Mutants of an antibody Fv against a RelE/ParE family protein

The target was a plasmid stabilization system protein of the RelE/ParE family from Capnocytophaga.

Target sequence: MSFSLIFHPRAEKELNDIIDYYNVFRENLGFEAYNEIVDYIETLKDFSFVVPKKYEEVRIFFTKRFHFGIHYIVLEELSEVIIIAIINTKQQIKEHQIFNRISDIKD

Starting Fv, numbered sequentially along each chain: VH: EVQLVESGGGLVQPGGSLRLSCAASGFIFGIYSMNWVRQAPGKGLEWVGEIANKRYSYTTHYAESVKGRFTISRDDSKNSLYLQMNSLKTEDTAVYYCARDQGLFRYRDHQLADLDPWGQGTTVTVSS VL: DIVMTQTPLSLSVTPGQPASISCKSSQSLLLRKFSTALNWVLQKPGQSPQRLIYEASLRASGVPDRFSGSGSGTDFTLKISRVEAEDVGVYYCMQGLSPVTFGQGTKLEIK

Predicted complex (target, then binder):
């Protein structure tokens, strides 16, 4: 059964920033980064549970070429995967700050 | 540096046709949904329609006022957006803007439009 | 179609004074628990529209912090804490769900 993908606004902004960042270095490099990240995200429709939880309810799916962690949660009852952050793997992860984006989801 | 430039506006009689173009530069055109918005003289903004990117199959949506008469298309290899306007009416008289949708993803089956930037506009006048 | 209703349709403000614009939608714009499909757009005299506020409350790049957006569900407000001469123009609220709709616009003038 396939899950719906839902994007937190901050994660969507992060993806736009990543695209802009890589386009500074070479024409079409941002497009290549976009495609890898989105391809990885799309696989979460069908195997979101394969990746174990890293902290709290958050799971991290790592891209290979561009080295980003895709932080997400699974709302199984709603059949939804929520993408909450897209962060360079070389950055120190401040887990409580990312988890606070989930509290924005609570009414 | 990010730019959208509309062209193809002009004077046309009711029942006529006109094709608008929007040339994009300074960003990766092919990953964004694109929109047309118009503004009649002295009036507010009215959304005309949208076209999705390739990942979402170039799906289009239109305002009820233009359905069946207007067609949006794009050519990603030319960084260009188009609006084909047929069966023009006097109420189609407006400045026509193209605008990029900052949203990269659809929420369920919906695009959540967030328009930035906007072009400078091109004027269409439908008059006898 | 979601109807967007702005009030007032015209404002005349002394420089340095605050301004407030209300926008009401005919349906809730809250998507799930975290996304609000409400934007504010400014059209300065003789210019094309420009993005001012997105997600009801987030300022677009380059927008001064004297602009703030608030509200949720169906009731939204744009505030300018101290109006300046460059703030003149027409302010539109816009809901981002297809089909996209705008409020009527609020013309801000300097008194």

All structures and outcomes reported here are computed predictions, unverified by measurement.

1. With heavy-chain Ile31Tyr/Arg55Leu, predicted association with the target deteriorated sharply. Heavy-chain Ile31 had rested against target Ile19, Phe31 and Tyr34, while heavy-chain Arg55 had hydrogen-bonded to target Asn35, touched Val38 and formed a salt bridge with Asp39. Leucine cannot make those polar bonds, but the mutant could not be placed reliably on the target, leaving the cause unresolved. The starting design remained the running best.

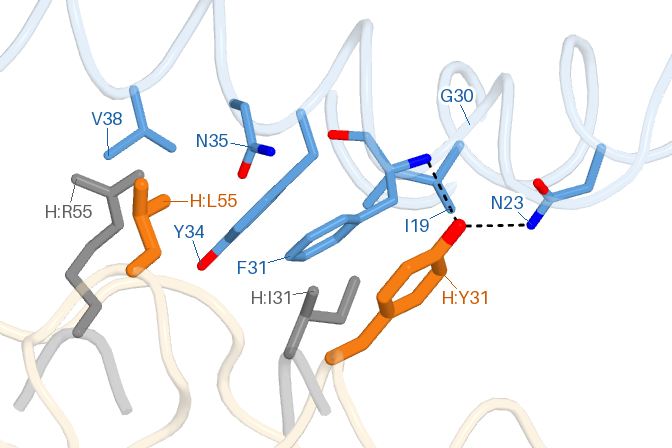
Heavy-chain Ile31Tyr/Arg55Leu near target Ile19, Phe31, Tyr34, Asn35 and Val38, with old side chains gray, new ones orange and target residues blue. Only one of the repeated predictions is pictured each time, with dashes for its possible hydrogen bonds; the text counts only contacts that most of the models share.

2. The light-chain Ala37Gly mutant was predicted to keep roughly the affinity of the running best and was not retained. Neither residue made lasting contact with the target.

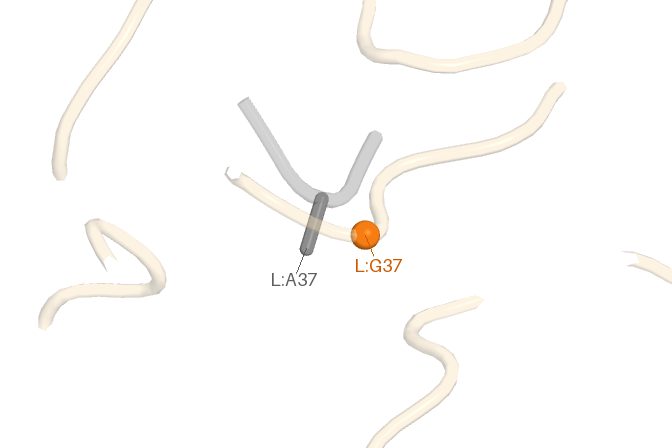
Light-chain Ala37Gly, with no target residue close enough to draw.

3. Introduced into this binder, heavy-chain Ile31Leu/Tyr32Phe was a setback for predicted binding and was dropped. Leucine preserved the packing against target Ile19, Phe31 and Tyr34, but phenylalanine, lacking a hydroxyl, lost the hydrogen bond to target Asn16. Backbone hydrogen bonds from heavy-chain Gln102 to target Asn16 and heavy-chain Phe105 to target Glu12 also disappeared. These polar losses may explain the decline, although neither mutation was tested alone.

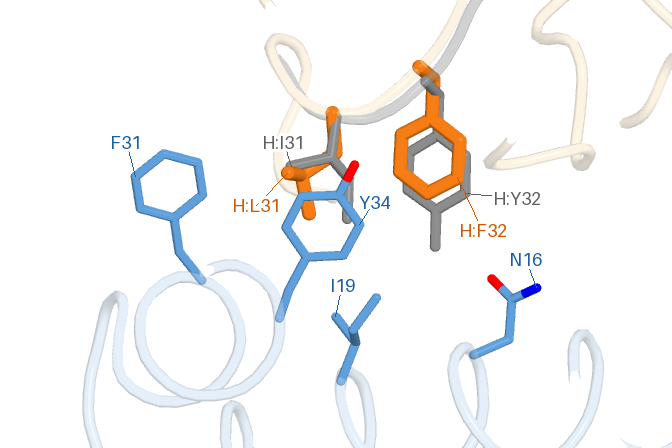
Heavy-chain Ile31Leu/Tyr32Phe beside target Asn16, Ile19, Phe31 and Tyr34.

4. With heavy-chain Gly103Arg, modelled association improved. Glycine had only grazed target Glu12, whereas arginine lay against it and formed a salt bridge. This charge pairing probably outweighed the loss of two contacts, heavy-chain Ile31 with target Ile19 and the backbone hydrogen bond of heavy-chain Phe105 to target Glu12. Light-chain Ser35 also met target Pro9. The mutant became the running best.

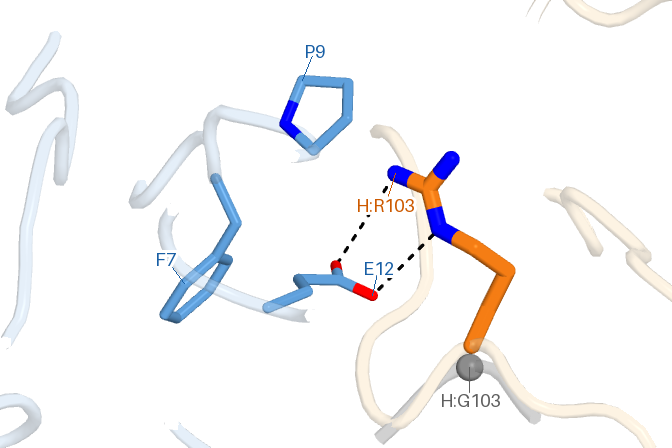
Heavy-chain Gly103Arg beside target Phe7, Pro9 and Glu12.

5. The heavy-chain Tyr32Ser/Leu104Ser mutant was predicted to lose affinity and was set aside. Heavy-chain position 32 lost its hydrogen bond to target Asn16. Heavy-chain Ser104 hydrogen-bonded to target Asn16 and Tyr34, but gave up leucine's packing against target Leu15 and its backbone bond to Glu12. The new polar bonds apparently did not compensate.

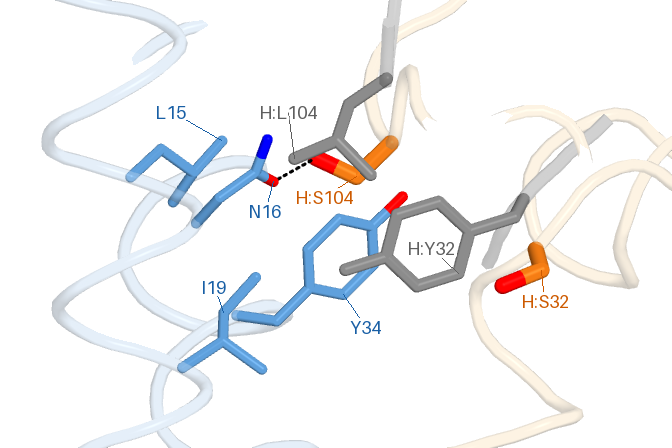
Heavy-chain Tyr32Ser/Leu104Ser beside target Leu15, Asn16, Ile19 and Tyr34.

6. Heavy-chain Leu104Asn/Arg108Glu was a setback for computed binding and was not kept. Like serine, asparagine bonded to target Asn16 and Tyr34 but left Leu15. Glutamate removed the salt bridge to target Glu80, and heavy-chain Tyr32 lost its bond to target Asn16. Lost hydrophobic packing and the charge reversal could both have contributed.

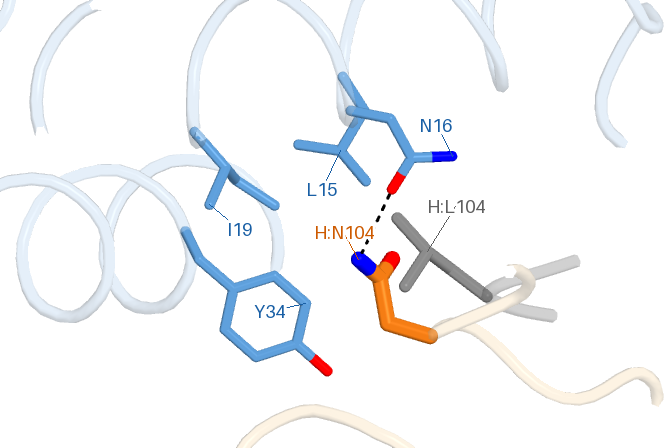
Heavy-chain Leu104Asn beside target Leu15, Asn16, Ile19 and Tyr34.

7. With light-chain Phe34Thr, predicted association seemed to hold. Threonine kept contact with target His8 and Ile105, lost Pro9 and Ile82, and gained Asp104, suggesting that this patch did not require an aromatic ring. The running best was unchanged.

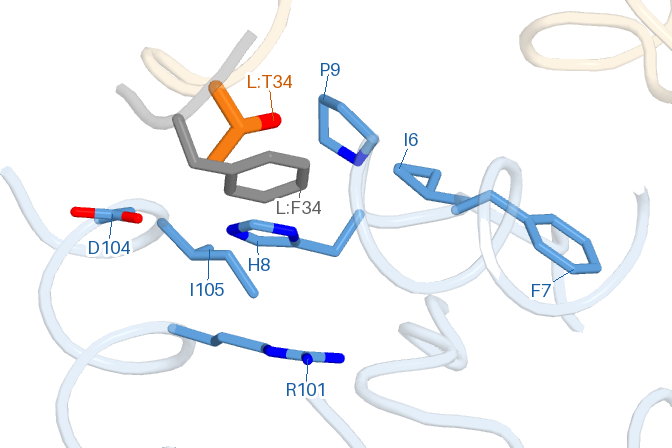
Light-chain Phe34Thr beside target His8, Pro9, Asp104 and Ile105.

8. The heavy-chain Gln102Leu mutant was predicted to gain affinity and became the running best. Glutamine had only brushed target Asn16, whereas leucine made a backbone hydrogen bond to it. Heavy-chain Ile28, Ile31 and Phe105 also regained contacts with target Asn23, Ile19 and Glu12, respectively. Because leucine added no packing of its own against the target, it may have acted by settling the loop.

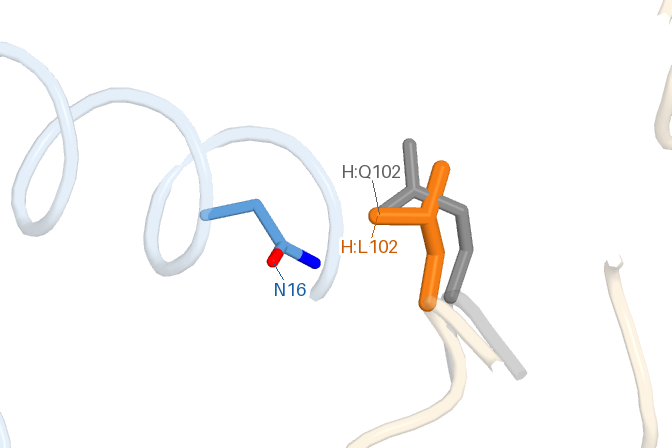
Heavy-chain Gln102Leu beside target Asn16.

9. Introduced together, heavy-chain Phe29Leu/light-chain Ala37Leu improved predicted binding, and both mutations were carried forward. Neither position steadily touched the target before or after, and heavy-chain Ile28 lost contact with target Asn23 and Gly30. The contacts did not explain the gain or show which mutation mattered.

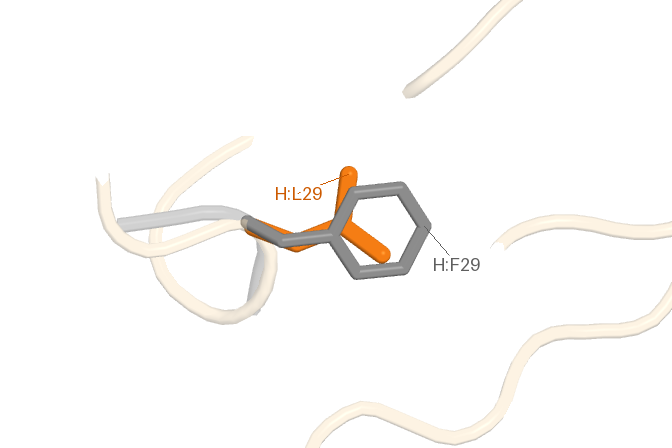
Heavy-chain Phe29Leu, with no target residue close enough to draw.

10. With heavy-chain Arg55Lys/Arg108Ser, modelled association deteriorated greatly, and the mutant was discarded. Lysine still touched target Val38 but paired with Glu42 in place of Asp39, losing arginine's hydrogen bond to Asn35 and packing against Tyr34. Serine abandoned the salt bridge to target Glu80. New contacts between heavy-chain Tyr107 and target Phe7 apparently could not offset these losses.

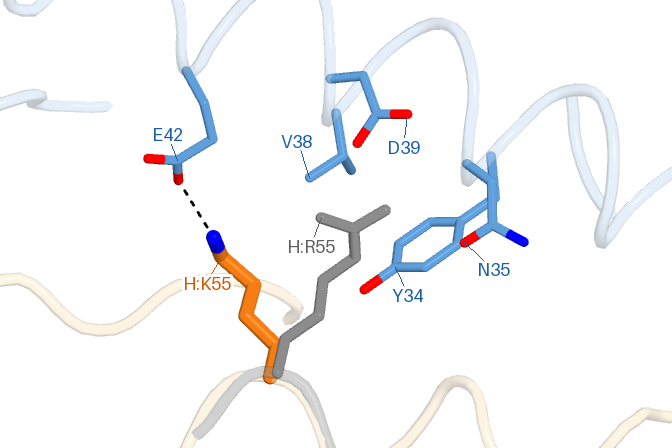
Heavy-chain Arg55Lys beside target Tyr34, Asn35, Val38, Asp39 and Glu42.

11. The light-chain Lys33Ile mutant was expected to have about the affinity of the running best and was not adopted. Packing shifted from target Asp104 and Asp107 to Asp104 and Ile105. Lysine had formed no salt bridge there, which may explain why its charge was dispensable.

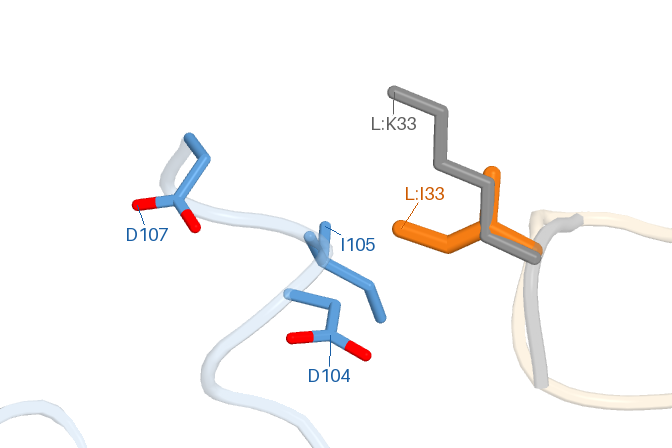
Light-chain Lys33Ile beside target Asp104, Ile105 and Asp107.

12. Heavy-chain Arg55Lys/Tyr107Phe was a large setback for predicted binding and was dropped. Phenylalanine preserved tyrosine's packing against target Ile6, while lysine again traded target Tyr34, Asn35 and Asp39 for Glu42. Although never tested alone, heavy-chain Arg55Lys was the likelier cause, since it was shared with mutant 10. Lysine's single amine probably could not bridge neighbouring polar residues as arginine's broad guanidinium group could.

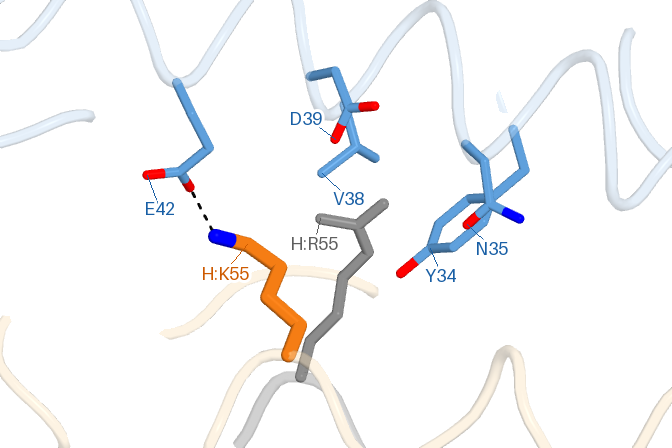
Heavy-chain Arg55Lys near target Tyr34, Asn35, Val38, Asp39 and Glu42.

13. With heavy-chain Asp101Asn/Arg108Lys, computed association seemed to hold, and the running best stood. Heavy-chain position 101 had no stable target contact in either form. Lysine preserved the salt bridge to target Glu80, suggesting that either positive side chain could serve here.

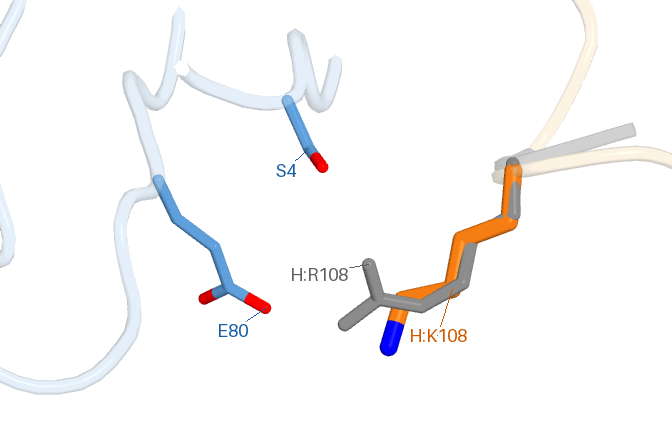
Heavy-chain Arg108Lys beside target Ser4 and Glu80.

14. The heavy-chain Ile31Val/light-chain Tyr54Gln mutant was predicted to keep similar affinity and was not carried forward. The shorter valine lost target Ile19 but still met Phe31 and Tyr34, while glutamine lost only a marginal contact with target Lys13. The remaining hydrophobic packing appeared sufficient.

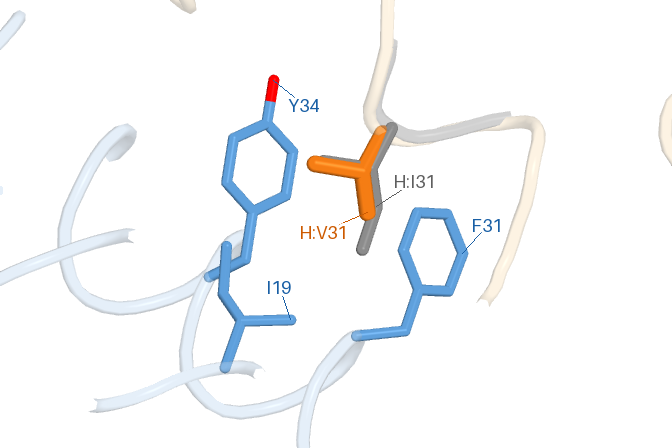
Heavy-chain Ile31Val beside target Ile19, Phe31 and Tyr34.

15. Introduced into this binder, heavy-chain Lys54Glu was a neutral change for predicted binding and was not retained. Neither residue engaged the target steadily, which probably explains why a charge reversal was tolerated right next to heavy-chain Arg55.

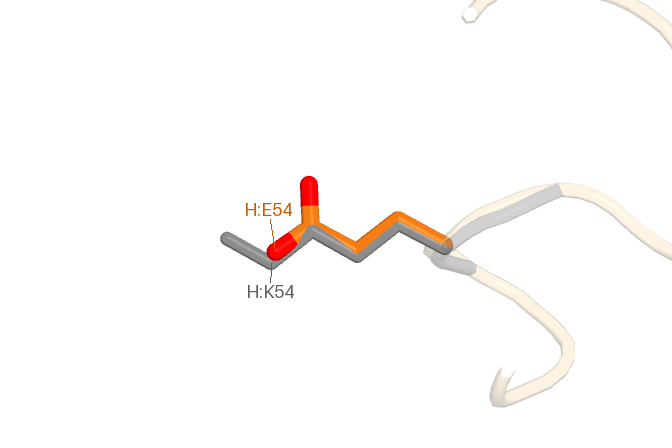
Heavy-chain Lys54Glu, with no target residue close enough to draw.

16. With heavy-chain Asp114Asn, predicted association deteriorated, so the running best was kept. Neither residue made lasting target contact. Elsewhere, heavy-chain Arg55 lost its packing against target Tyr34, while heavy-chain Tyr107 gained a hydrogen bond to target Glu80 and light-chain Phe34 reached target Ile6. These mixed changes gave no clear explanation, though an indirect effect on loop shape was possible.

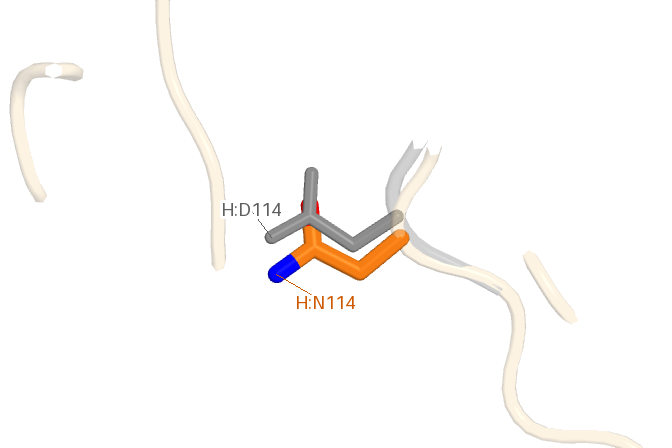
Heavy-chain Asp114Asn, with no target residue close enough to draw.

The best design overall was mutant 9, which carried heavy-chain Phe29Leu/Gln102Leu/Gly103Arg and light-chain Ala37Leu. Its predicted binding was far better than that of the starting design, and its interface was modelled with confidence.

Final Fv: VH: EVQLVESGGGLVQPGGSLRLSCAASGFILGIYSMNWVRQAPGKGLEWVGEIANKRYSYTTHYAESVKGRFTISRDDSKNSLYLQMNSLKTEDTAVYYCARDLRLFRYRDHQLADLDPWGQGTTVTVSS VL: DIVMTQTPLSLSVTPGQPASISCKSSQSLLLRKFSTLLNWVLQKPGQSPQRLIYEASLRASGVPDRFSGSGSGTDFTLKISRVEAEDVGVYYCMQGLSPVTFGQGTKLEIK

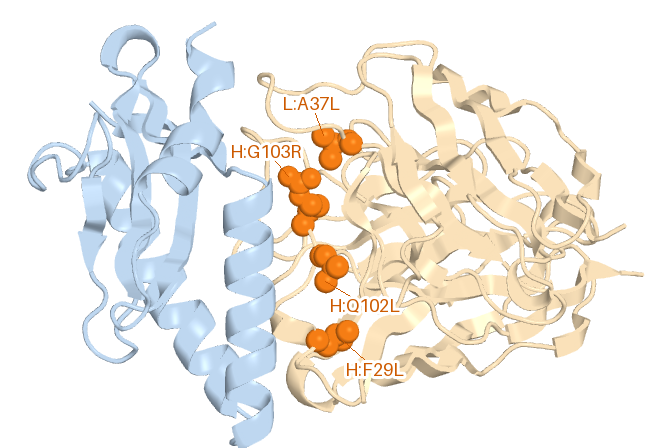
The final complex, with the target pale blue, the binder pale orange and side chains that differ from the start as orange spheres.

The predictions favored an interface carried mainly by the heavy chain, with positive side chains facing the target's acidic residues. These were heavy-chain Arg55 at target Asp39 and nearby Asn35, heavy-chain Arg103 at target Glu12, and arginine or lysine at heavy-chain position 108 opposite target Glu80.

They also favored hydrophobic packing, with isoleucine or valine at heavy-chain position 31 against target Phe31 and Tyr34, and heavy-chain Leu104 and Phe105 around target Leu15. Target Asn16 was best served by hydrogen bonds from heavy-chain Tyr32 and the backbone of heavy-chain Leu102. Leucines at heavy-chain position 29 and light-chain position 37 were favored as a pair without steady target contact, whereas light-chain positions 33 and 34 tolerated the substitutions tried.

The changes to avoid, judged mostly from paired mutations, were all in the heavy chain: replacing Arg55 even with lysine, removing the Tyr32 hydroxyl, making position 104 small and polar, removing the positive charge at position 108, and converting Asp114 to asparagine.